Biochemist: A histidine projects from a loop of our target, a LOB domain-containing protein from Juglandaceae, and a nanobody is modelled against it.

The target reads: MMVGSRNASQACASCKYQRKKCDPHCPLAPFFPQHRRKDFMNVHKVFGVRNVLKLTKNLGFKEKSEAMKTMIYQADVRVKDPVGGCCRVISELQNRIKHLEAEYRLLLEQLAVCRVQKQAKAPHLYKQQQL

The starting nanobody reads: QVQLVESGGGSVQPGESLRLSCQASGRDFEYYGIAWYRQAPGKQRELVARIRFEDDTAYGDSAWGRFTISRDNTRNTVYLQMTSLNVEDTAVYYCNGFDYNNWDDDDKGRYWGRGTQVTVSS

Modelled complex:
Amino acid sequence: MMVGSRNASQACASCKYQRKKCDPHCPLAPFFPQHRRKDFMNVHKVFGVRNVLKLTKNLGFKEKSEAMKTMIYQADVRVKDPVGGCCRVISELQNRIKHLEAEYRLLLEQLAVCRVQKQAKAPHLYKQQQL
Amino acid sequence: QVQLVESGGGSVQPGESLRLSCQASGRDFEYYGIAWYRQAPGKQRELVARIRFEDDTAYGDSAWGRFTISRDNTRNTVYLQMTSLNVEDTAVYYCNGFDYNNWDDDDKGRYWGRGTQVTVSS
Repeated sequence: MMVGSRNASQACASCKYQRKKCDPHCPLAPFFPQHRRKDFMNVHKVFGVRNVLKLTKNLGFKEKSEAMKTMIYQADVRVKDPVGGCCRVISELQNRIKHLEAEYRLLLEQLAVCRVQKQAKAPHLYKQQQL
Repeated sequence: QVQLVESGGGSVQPGESLRLSCQASGRDFEYYGIAWYRQAPGKQRELVARIRFEDDTAYGDSAWGRFTISRDNTRNTVYLQMTSLNVEDTAVYYCNGFDYNNWDDDDKGRYWGRGTQVTVSS
């Protein structure tokens, strides 16, 4: 079975944009192959390729990969929301959490009322199930 | 300091197969990129195949359809399985590595092996 690509010298998105030959060991090729061109363009627009390399310089590959994933996300959000970026997303999620916590507390109070009402109507059954 | 050692070269007849091995010293081999190059007498060195993490493989035109690159991270080894060899495949084959964990703009993290001779003749 044939696996892999026929053209080993195909440039990654970064090298194609910069019109450079893409070395087989290009540091950016694992993160920005040609099919991820939009992700590269967003990251380049928001951070710049040199700044991405500088920010990740002293990380091992596992940490570099995680940093690249988060920078891609940050760049996408910033492009879509130039003023708020990720801070607006965080604020919206925090407000959602507060709302859900209030709903949860209300449901717990309703459940407690239901349990008291069941105990008052059938106290012998609750004594047998007492924890 | 990483070392790359090629092996498996030798003399074969046209149509036969060989498997080359590139064994790397050092830790975290799974994050190495490995490429095979070859250089025939009087010709420029050319890329034969490269493999990055897992199944990210690619081949040069001369190798496509005949050669297969693979890796075994438990043995810190990359293989080049060569089939249907012909006289034009005669060359010194070099292993070239890149350490994605520990590299810089001054070529730190890039390593070459000494090469292994492959000779195809009748």

How do they meet?

Structural biologist: Numbering sequentially along each chain, that histidine is target His25. The binder's CDR3 meets it, all three CDRs touch target Phe61, and CDR2 pairs with the backbone of target Ser5 and Ala8. Every structure and binding effect we discuss is computed, not measured. Each candidate is compared with the parent, the best design so far.

Biochemist: Binder Phe98, in CDR3, rests against target His25. Is F98Y a tighter or looser binder?

Structural biologist: Tighter, by prediction, so it becomes the parent. Tyr98 keeps the histidine contact, while binder Trp103 gains a hydrogen bond to target Thr56 and binder Asp104 meets target Lys57. Binder Tyr100 loses its bond to target Cys26. The added hydroxyl may resettle the loop while preserving aromatic packing.

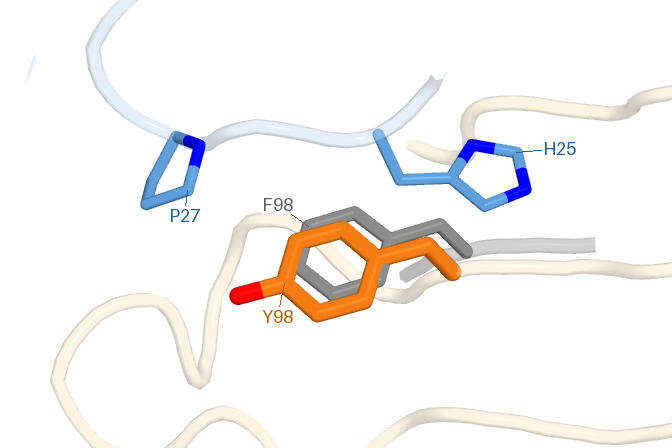
F98Y beside target His25 and Pro27, with the old side chain gray, the new orange and target residues blue. Dashes in these pictures mark polar contacts in a single prediction; the discussion ignores those that don't recur across predictions.

Biochemist: In CDR3, Asn96 hydrogen-bonds to target His25, and Tyr100 lies against target His25, Pro27, Pro30 and Phe61. Does N96Y+Y100S improve, impair or maintain binding?

Structural biologist: It likely impairs it severely, and no reliable pose emerges. Serine probably leaves a gap while tyrosine crowds the histidine, but their effects are inseparable here.

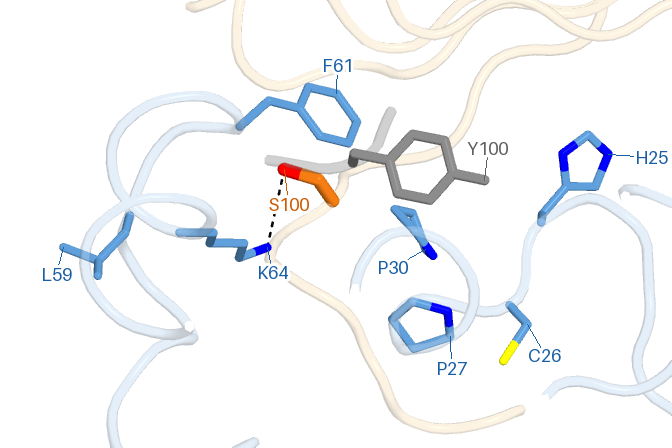
Y100S with target His25, Pro27, Pro30 and Phe61.

Biochemist: Asn102, in CDR3, makes no lasting target contact. Is N102L stronger or weaker than the parent?

Structural biologist: Weaker, as modelled. Leucine finds no partner either, and binder Asp61 loses its salt bridge to target Arg6. The local contacts don't explain the result.

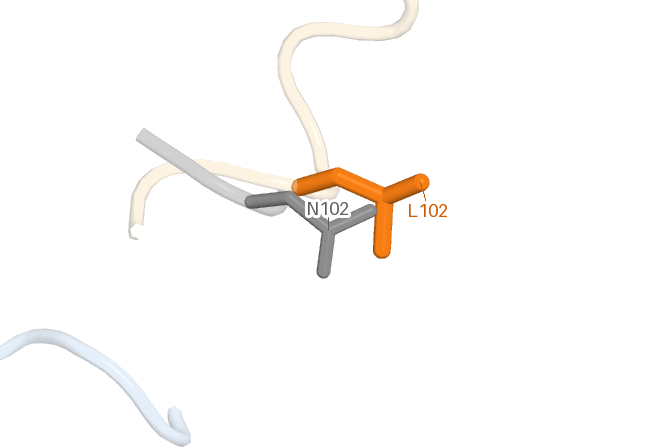
N102L, with no target residue close enough to draw.

Biochemist: CDR2's Phe53 touches target Pro30 and Phe61, and CDR3's Asn101 hydrogen-bonds with target Phe61 and Lys64. Should F53P+N101D go into affinity maturation?

Structural biologist: Yes, it boosts predicted binding, and both substitutions carry forward. Pro53 still touches target Phe61, and Asp101 bonds to that residue's backbone. Binder Glu54 now meets Phe61 too, and binder Asn96 and Tyr100 add bonds to target His25 and Cys26, respectively. Binder Asp61 and Trp103 lose their links to target Arg6 and Thr56. Proline may stiffen CDR2 usefully, though neither substitution earns sole credit.

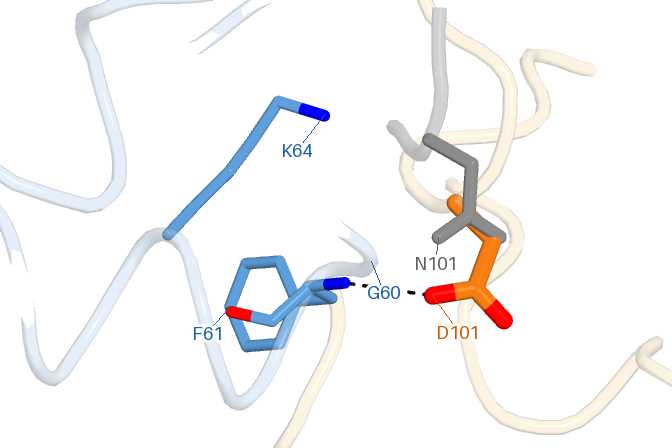
N101D with target Gly60, Phe61 and Lys64.

Biochemist: CDR2's Ala58 contacts target Ala8, and CDR3's Trp103 leans on target Pro27, Leu53 and Lys64. Is A58G+W103R tighter or looser?

Structural biologist: It is predicted to be tighter and becomes the parent. Arg103 lies along target Asn58, Leu59 and Gly60 and forms a salt bridge with target Glu63. Binder Gly58 only grazes target Ser5 and Ala8, while binder Arg52 reaches target Ala29. The new charge pair is a plausible reason, although glycine's flexibility may contribute.

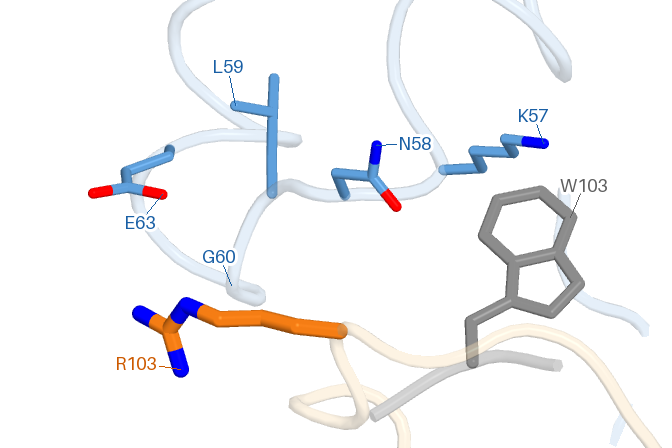
W103R with target Asn58, Leu59, Gly60 and Glu63, the old binder laid onto the new pose.

Biochemist: Neither CDR2's Asp55 nor CDR3's Lys108 consistently touches the target. What is your estimate for D55E+K108S?

Structural biologist: It likely impairs binding greatly. The complex has no dependable arrangement, and direct contacts offer no explanation. An effect on loop shape is possible.

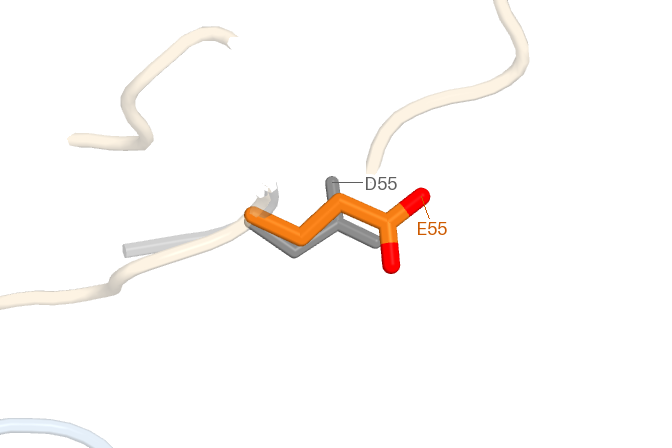
D55E laid onto the parent's pose, with no target residue near enough to draw.

Biochemist: Binder Tyr98 and Tyr100 both touch target His25, and Tyr100 also bonds to the backbone of target His25 and Cys26. Is Y98Q+Y100M stronger or weaker?

Structural biologist: Far weaker in the prediction, with no trustworthy pose. Flexible side chains probably cannot replace the broad surfaces these rings offer, and methionine lacks the hydrogen-bonding hydroxyl.

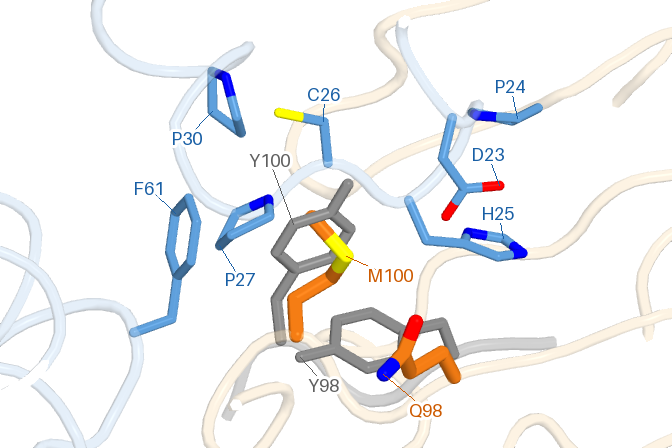
Y98Q+Y100M with target His25, Cys26, Pro27, Pro30 and Phe61.

Biochemist: In CDR1, Tyr31 sits against target Phe61 and Lys62, and Ile34 brushes target His25. Should Y31E+I34V advance?

Structural biologist: No, it is expected to undermine binding badly, and its placement is uncertain. A charged glutamate seems a poor partner for a phenyl ring, though valine could also alter the nanobody's internal packing.

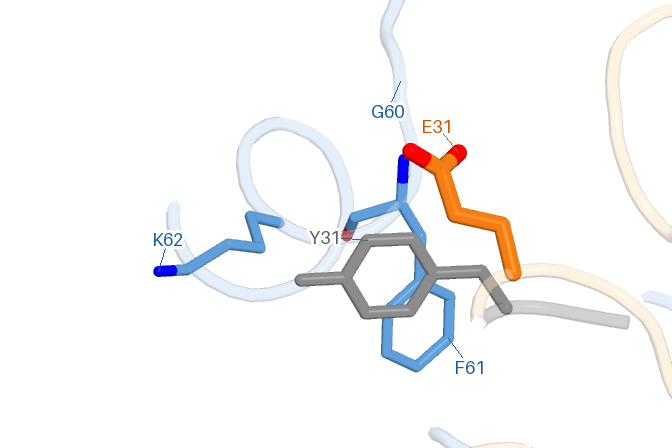
Y31E laid onto the parent's pose, near target Phe61 and Lys62.

Biochemist: CDR2's Arg52 bonds to the backbone of target Asp23 and Pro24. CDR3's Arg110 pairs with that aspartate's charge and touches target His25. Is R52N+R110K tighter or looser?

Structural biologist: Much looser, as computed, without a settled pose. Asparagine probably falls short of the backbone, and lysine keeps the charge but lacks arginine's flat array of hydrogen-bond donors. Either could be responsible.

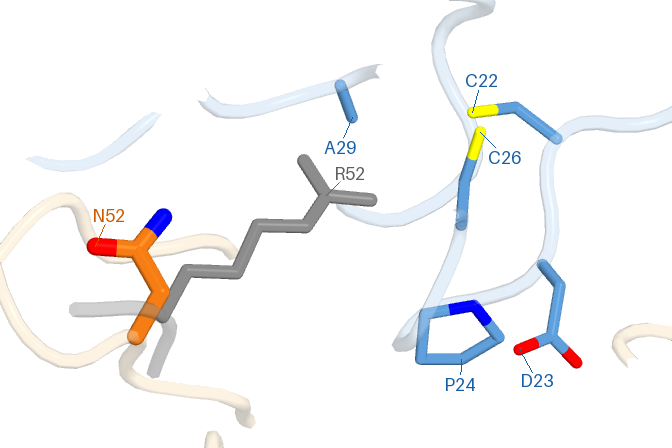
R52N laid onto the parent's pose, near target Asp23, Pro24 and Ala29.

Biochemist: CDR2's Tyr59 pairs backbone to backbone with target Ser5 and Ala8, and binder Arg103 bridges to target Glu63. How would Y59S+R103S affect binding?

Structural biologist: It likely impairs it sharply, leaving no credible pose. Serine at binder position 103 cannot form the salt bridge. At 59 it could keep the backbone bonds, but may support the strand less well.

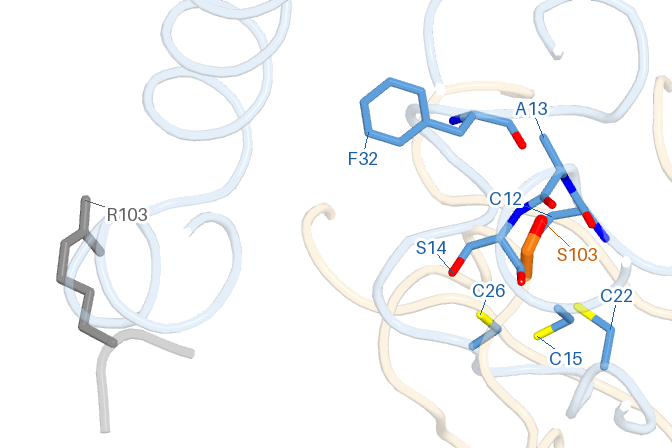
R103S laid onto the parent's pose, with target Cys12, Cys15, Cys22 and Cys26.

Biochemist: CDR1's Gly33 just skims target His25. Is G33S stronger or weaker?

Structural biologist: Far weaker, by prediction, and the binder cannot be placed reliably. Since even serine is costly, I infer that this spot lacks room for a side chain or needs glycine's backbone freedom.

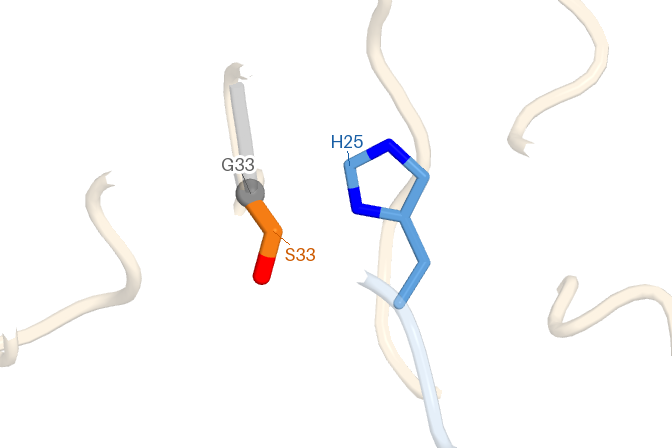
G33S laid onto the parent's pose, beside target His25.

Biochemist: Binder Tyr31 contacts target Phe61 and Lys62, while binder Arg52 holds the backbone of target Asp23 and Pro24. Does Y31F+R52L belong in the maturation round?

Structural biologist: No, modelled binding falls. Phe31 keeps both neighbours, and Leu52 settles against target Ala29 and Pro30 without the hydrogen bonds. Binder Glu54 leaves target Phe61, and binder Arg103 loses its salt bridge. Nonpolar packing may not repay those polar losses.

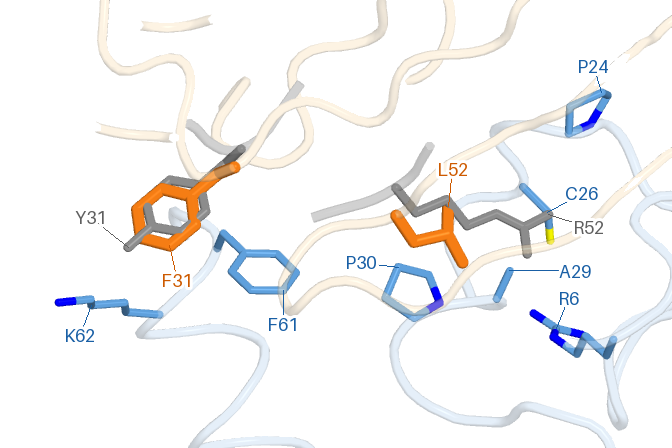
Y31F+R52L with target Pro24, Ala29, Pro30, Phe61 and Lys62.

Biochemist: CDR2's Arg50 rests on target Pro24, and binder Arg110 bridges to target Asp23. Is R50G+R110H tighter or looser?

Structural biologist: Looser, as predicted. His110 touches target His25 but makes no salt bridge, and Gly50 loses contact, although binder Ala35 now meets target Pro24. Binder Leu47 and Tyr59 lose their links to target Ala8, and binder Glu54 leaves target Phe61. Both shorter residues may loosen the hold on the histidine's loop.

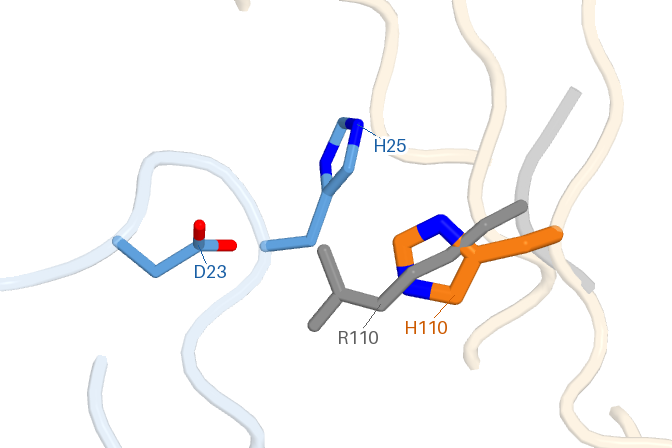
R110H with target Asp23 and His25.

Biochemist: With binder Tyr31 against target Phe61 and Lys62, and binder Ile34 grazing target His25, what do you estimate for Y31F+I34M?

Structural biologist: It likely impairs binding. Both replacements keep those contacts, yet binder Leu47, Arg52 and Glu54 lose packing against target Ala8, Ala29 and Phe61, respectively. That suggests a shift in seating, caused by either substitution or both.

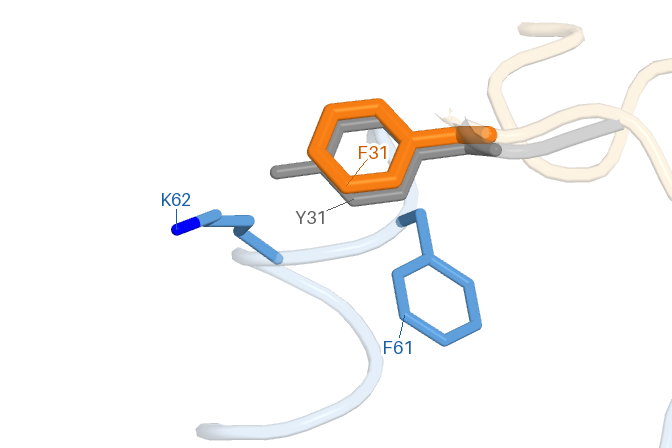
Y31F with target Phe61 and Lys62.

Biochemist: Binder Gly33 lies just beside target His25, and binder Arg52 bonds to target Asp23 and Pro24. Is G33F+R52P stronger or weaker?

Structural biologist: Much weaker in the calculation, with no convincing pose. Phenylalanine probably crowds a position that already disfavors serine, and proline cannot donate arginine's hydrogen bonds.

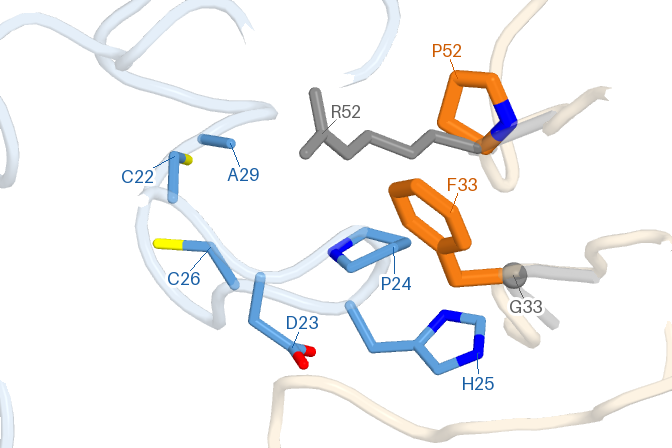
G33F+R52P laid onto the parent's pose, near target Asp23, Pro24 and His25.

Biochemist: Y31L changes only the binder tyrosine facing target Phe61 and Lys62. Should it go forward?

Structural biologist: No, predicted binding drops steeply, and the pose is unresolved. Hydrophobicity alone seems insufficient. The candidates with phenylalanine here keep a pose despite ranking below the parent, which suggests that a flat aromatic ring matters.

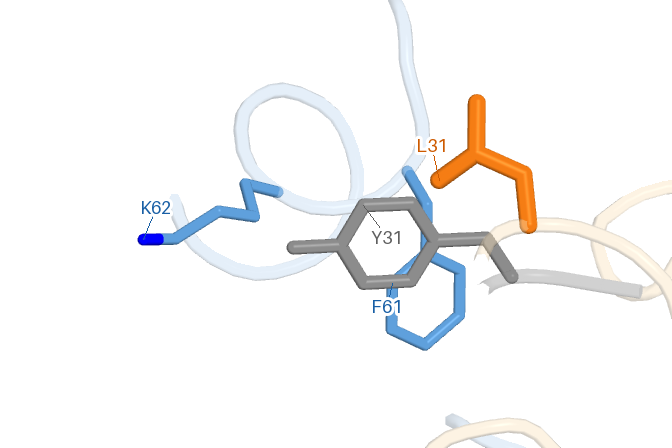
Y31L laid onto the parent's pose, near target Phe61 and Lys62.

Biochemist: Binder Asp55 has no regular partner on the target. Is D55S tighter or looser?

Structural biologist: Looser, as modelled. Serine has no partner either, but neighbouring binder Glu54 loses target Phe61. Aspartate may help shape the CDR2 turn, though the contacts don't establish that.

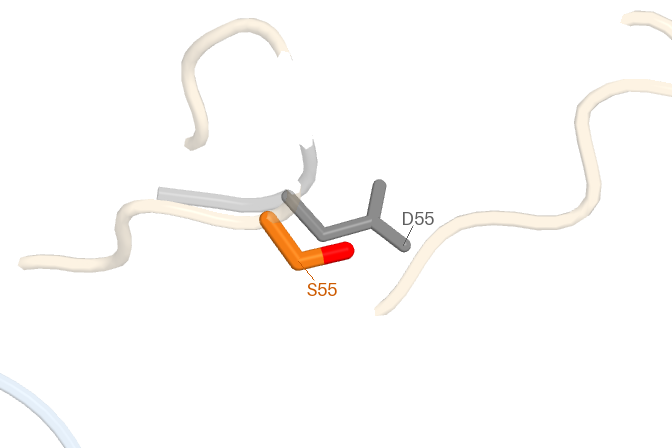
D55S, with no target residue within drawing distance.

Biochemist: Binder Gly58 skims target Ser5 and Ala8, while binder Arg103 follows target Asn58 through Gly60 and bridges to Glu63. Does G58T+R103K improve, impair or maintain binding?

Structural biologist: It likely impairs it greatly. Binder Thr58 bonds to target Ser5 and touches target Asn7 and Ala8, and binder Asp61 regains target Arg6. However, Lys103 retains only target Asn58, and binder Arg52 and Glu54 lose target Ala29 and Phe61. The added contacts apparently don't compensate, and positive charge alone may be insufficient at position 103.

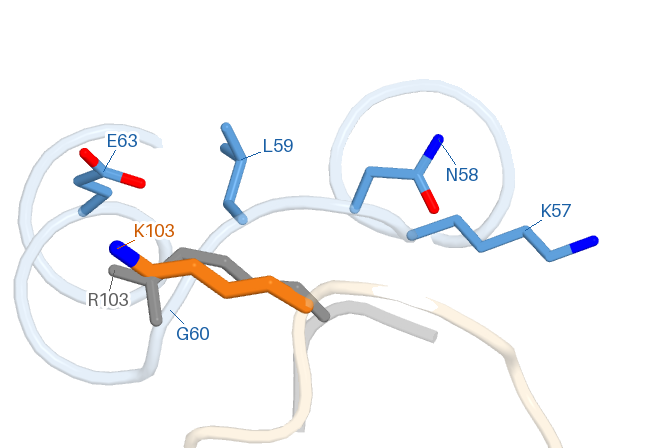
R103K with target Asn58, Leu59, Gly60 and Glu63.

Biochemist: Which design comes out best overall?

Structural biologist: The one carrying F53P+A58G+F98Y+N101D+W103R. Its predicted binding is far better than the starting nanobody's, with moderate confidence in the interface.

Its sequence is: QVQLVESGGGSVQPGESLRLSCQASGRDFEYYGIAWYRQAPGKQRELVARIRPEDDTGYGDSAWGRFTISRDNTRNTVYLQMTSLNVEDTAVYYCNGYDYDNRDDDDKGRYWGRGTQVTVSS

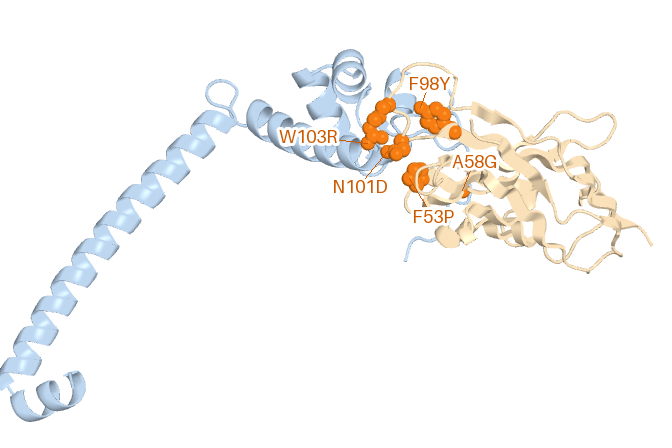
The whole final complex, with the target pale blue, the binder pale orange and side chains that differ from the start as orange spheres.

Biochemist: What does this target want from a binder?

Structural biologist: The predictions favor surrounding target His25 with binder Tyr98, Tyr100 and a hydrogen-bonding Asn96, while keeping binder Gly33 free of a side chain. They favor an aromatic Tyr31 against target Phe61, accompanied by binder Pro53, Glu54 and Asp101. Binder arginines supply polar anchors: Arg52 to the backbone of target Asp23 and Pro24, Arg110 to target Asp23, and Arg103 to target Glu63. Binder Thr57 and Tyr59 add backbone pairing near the target's amino terminus.

They disfavor removing those rings, shortening those arginines or enlarging binder Gly33, although much of that evidence comes from paired substitutions. They also favor keeping binder Asp55 and Asn102, since even residues without steady target contacts can cost predicted affinity when replaced.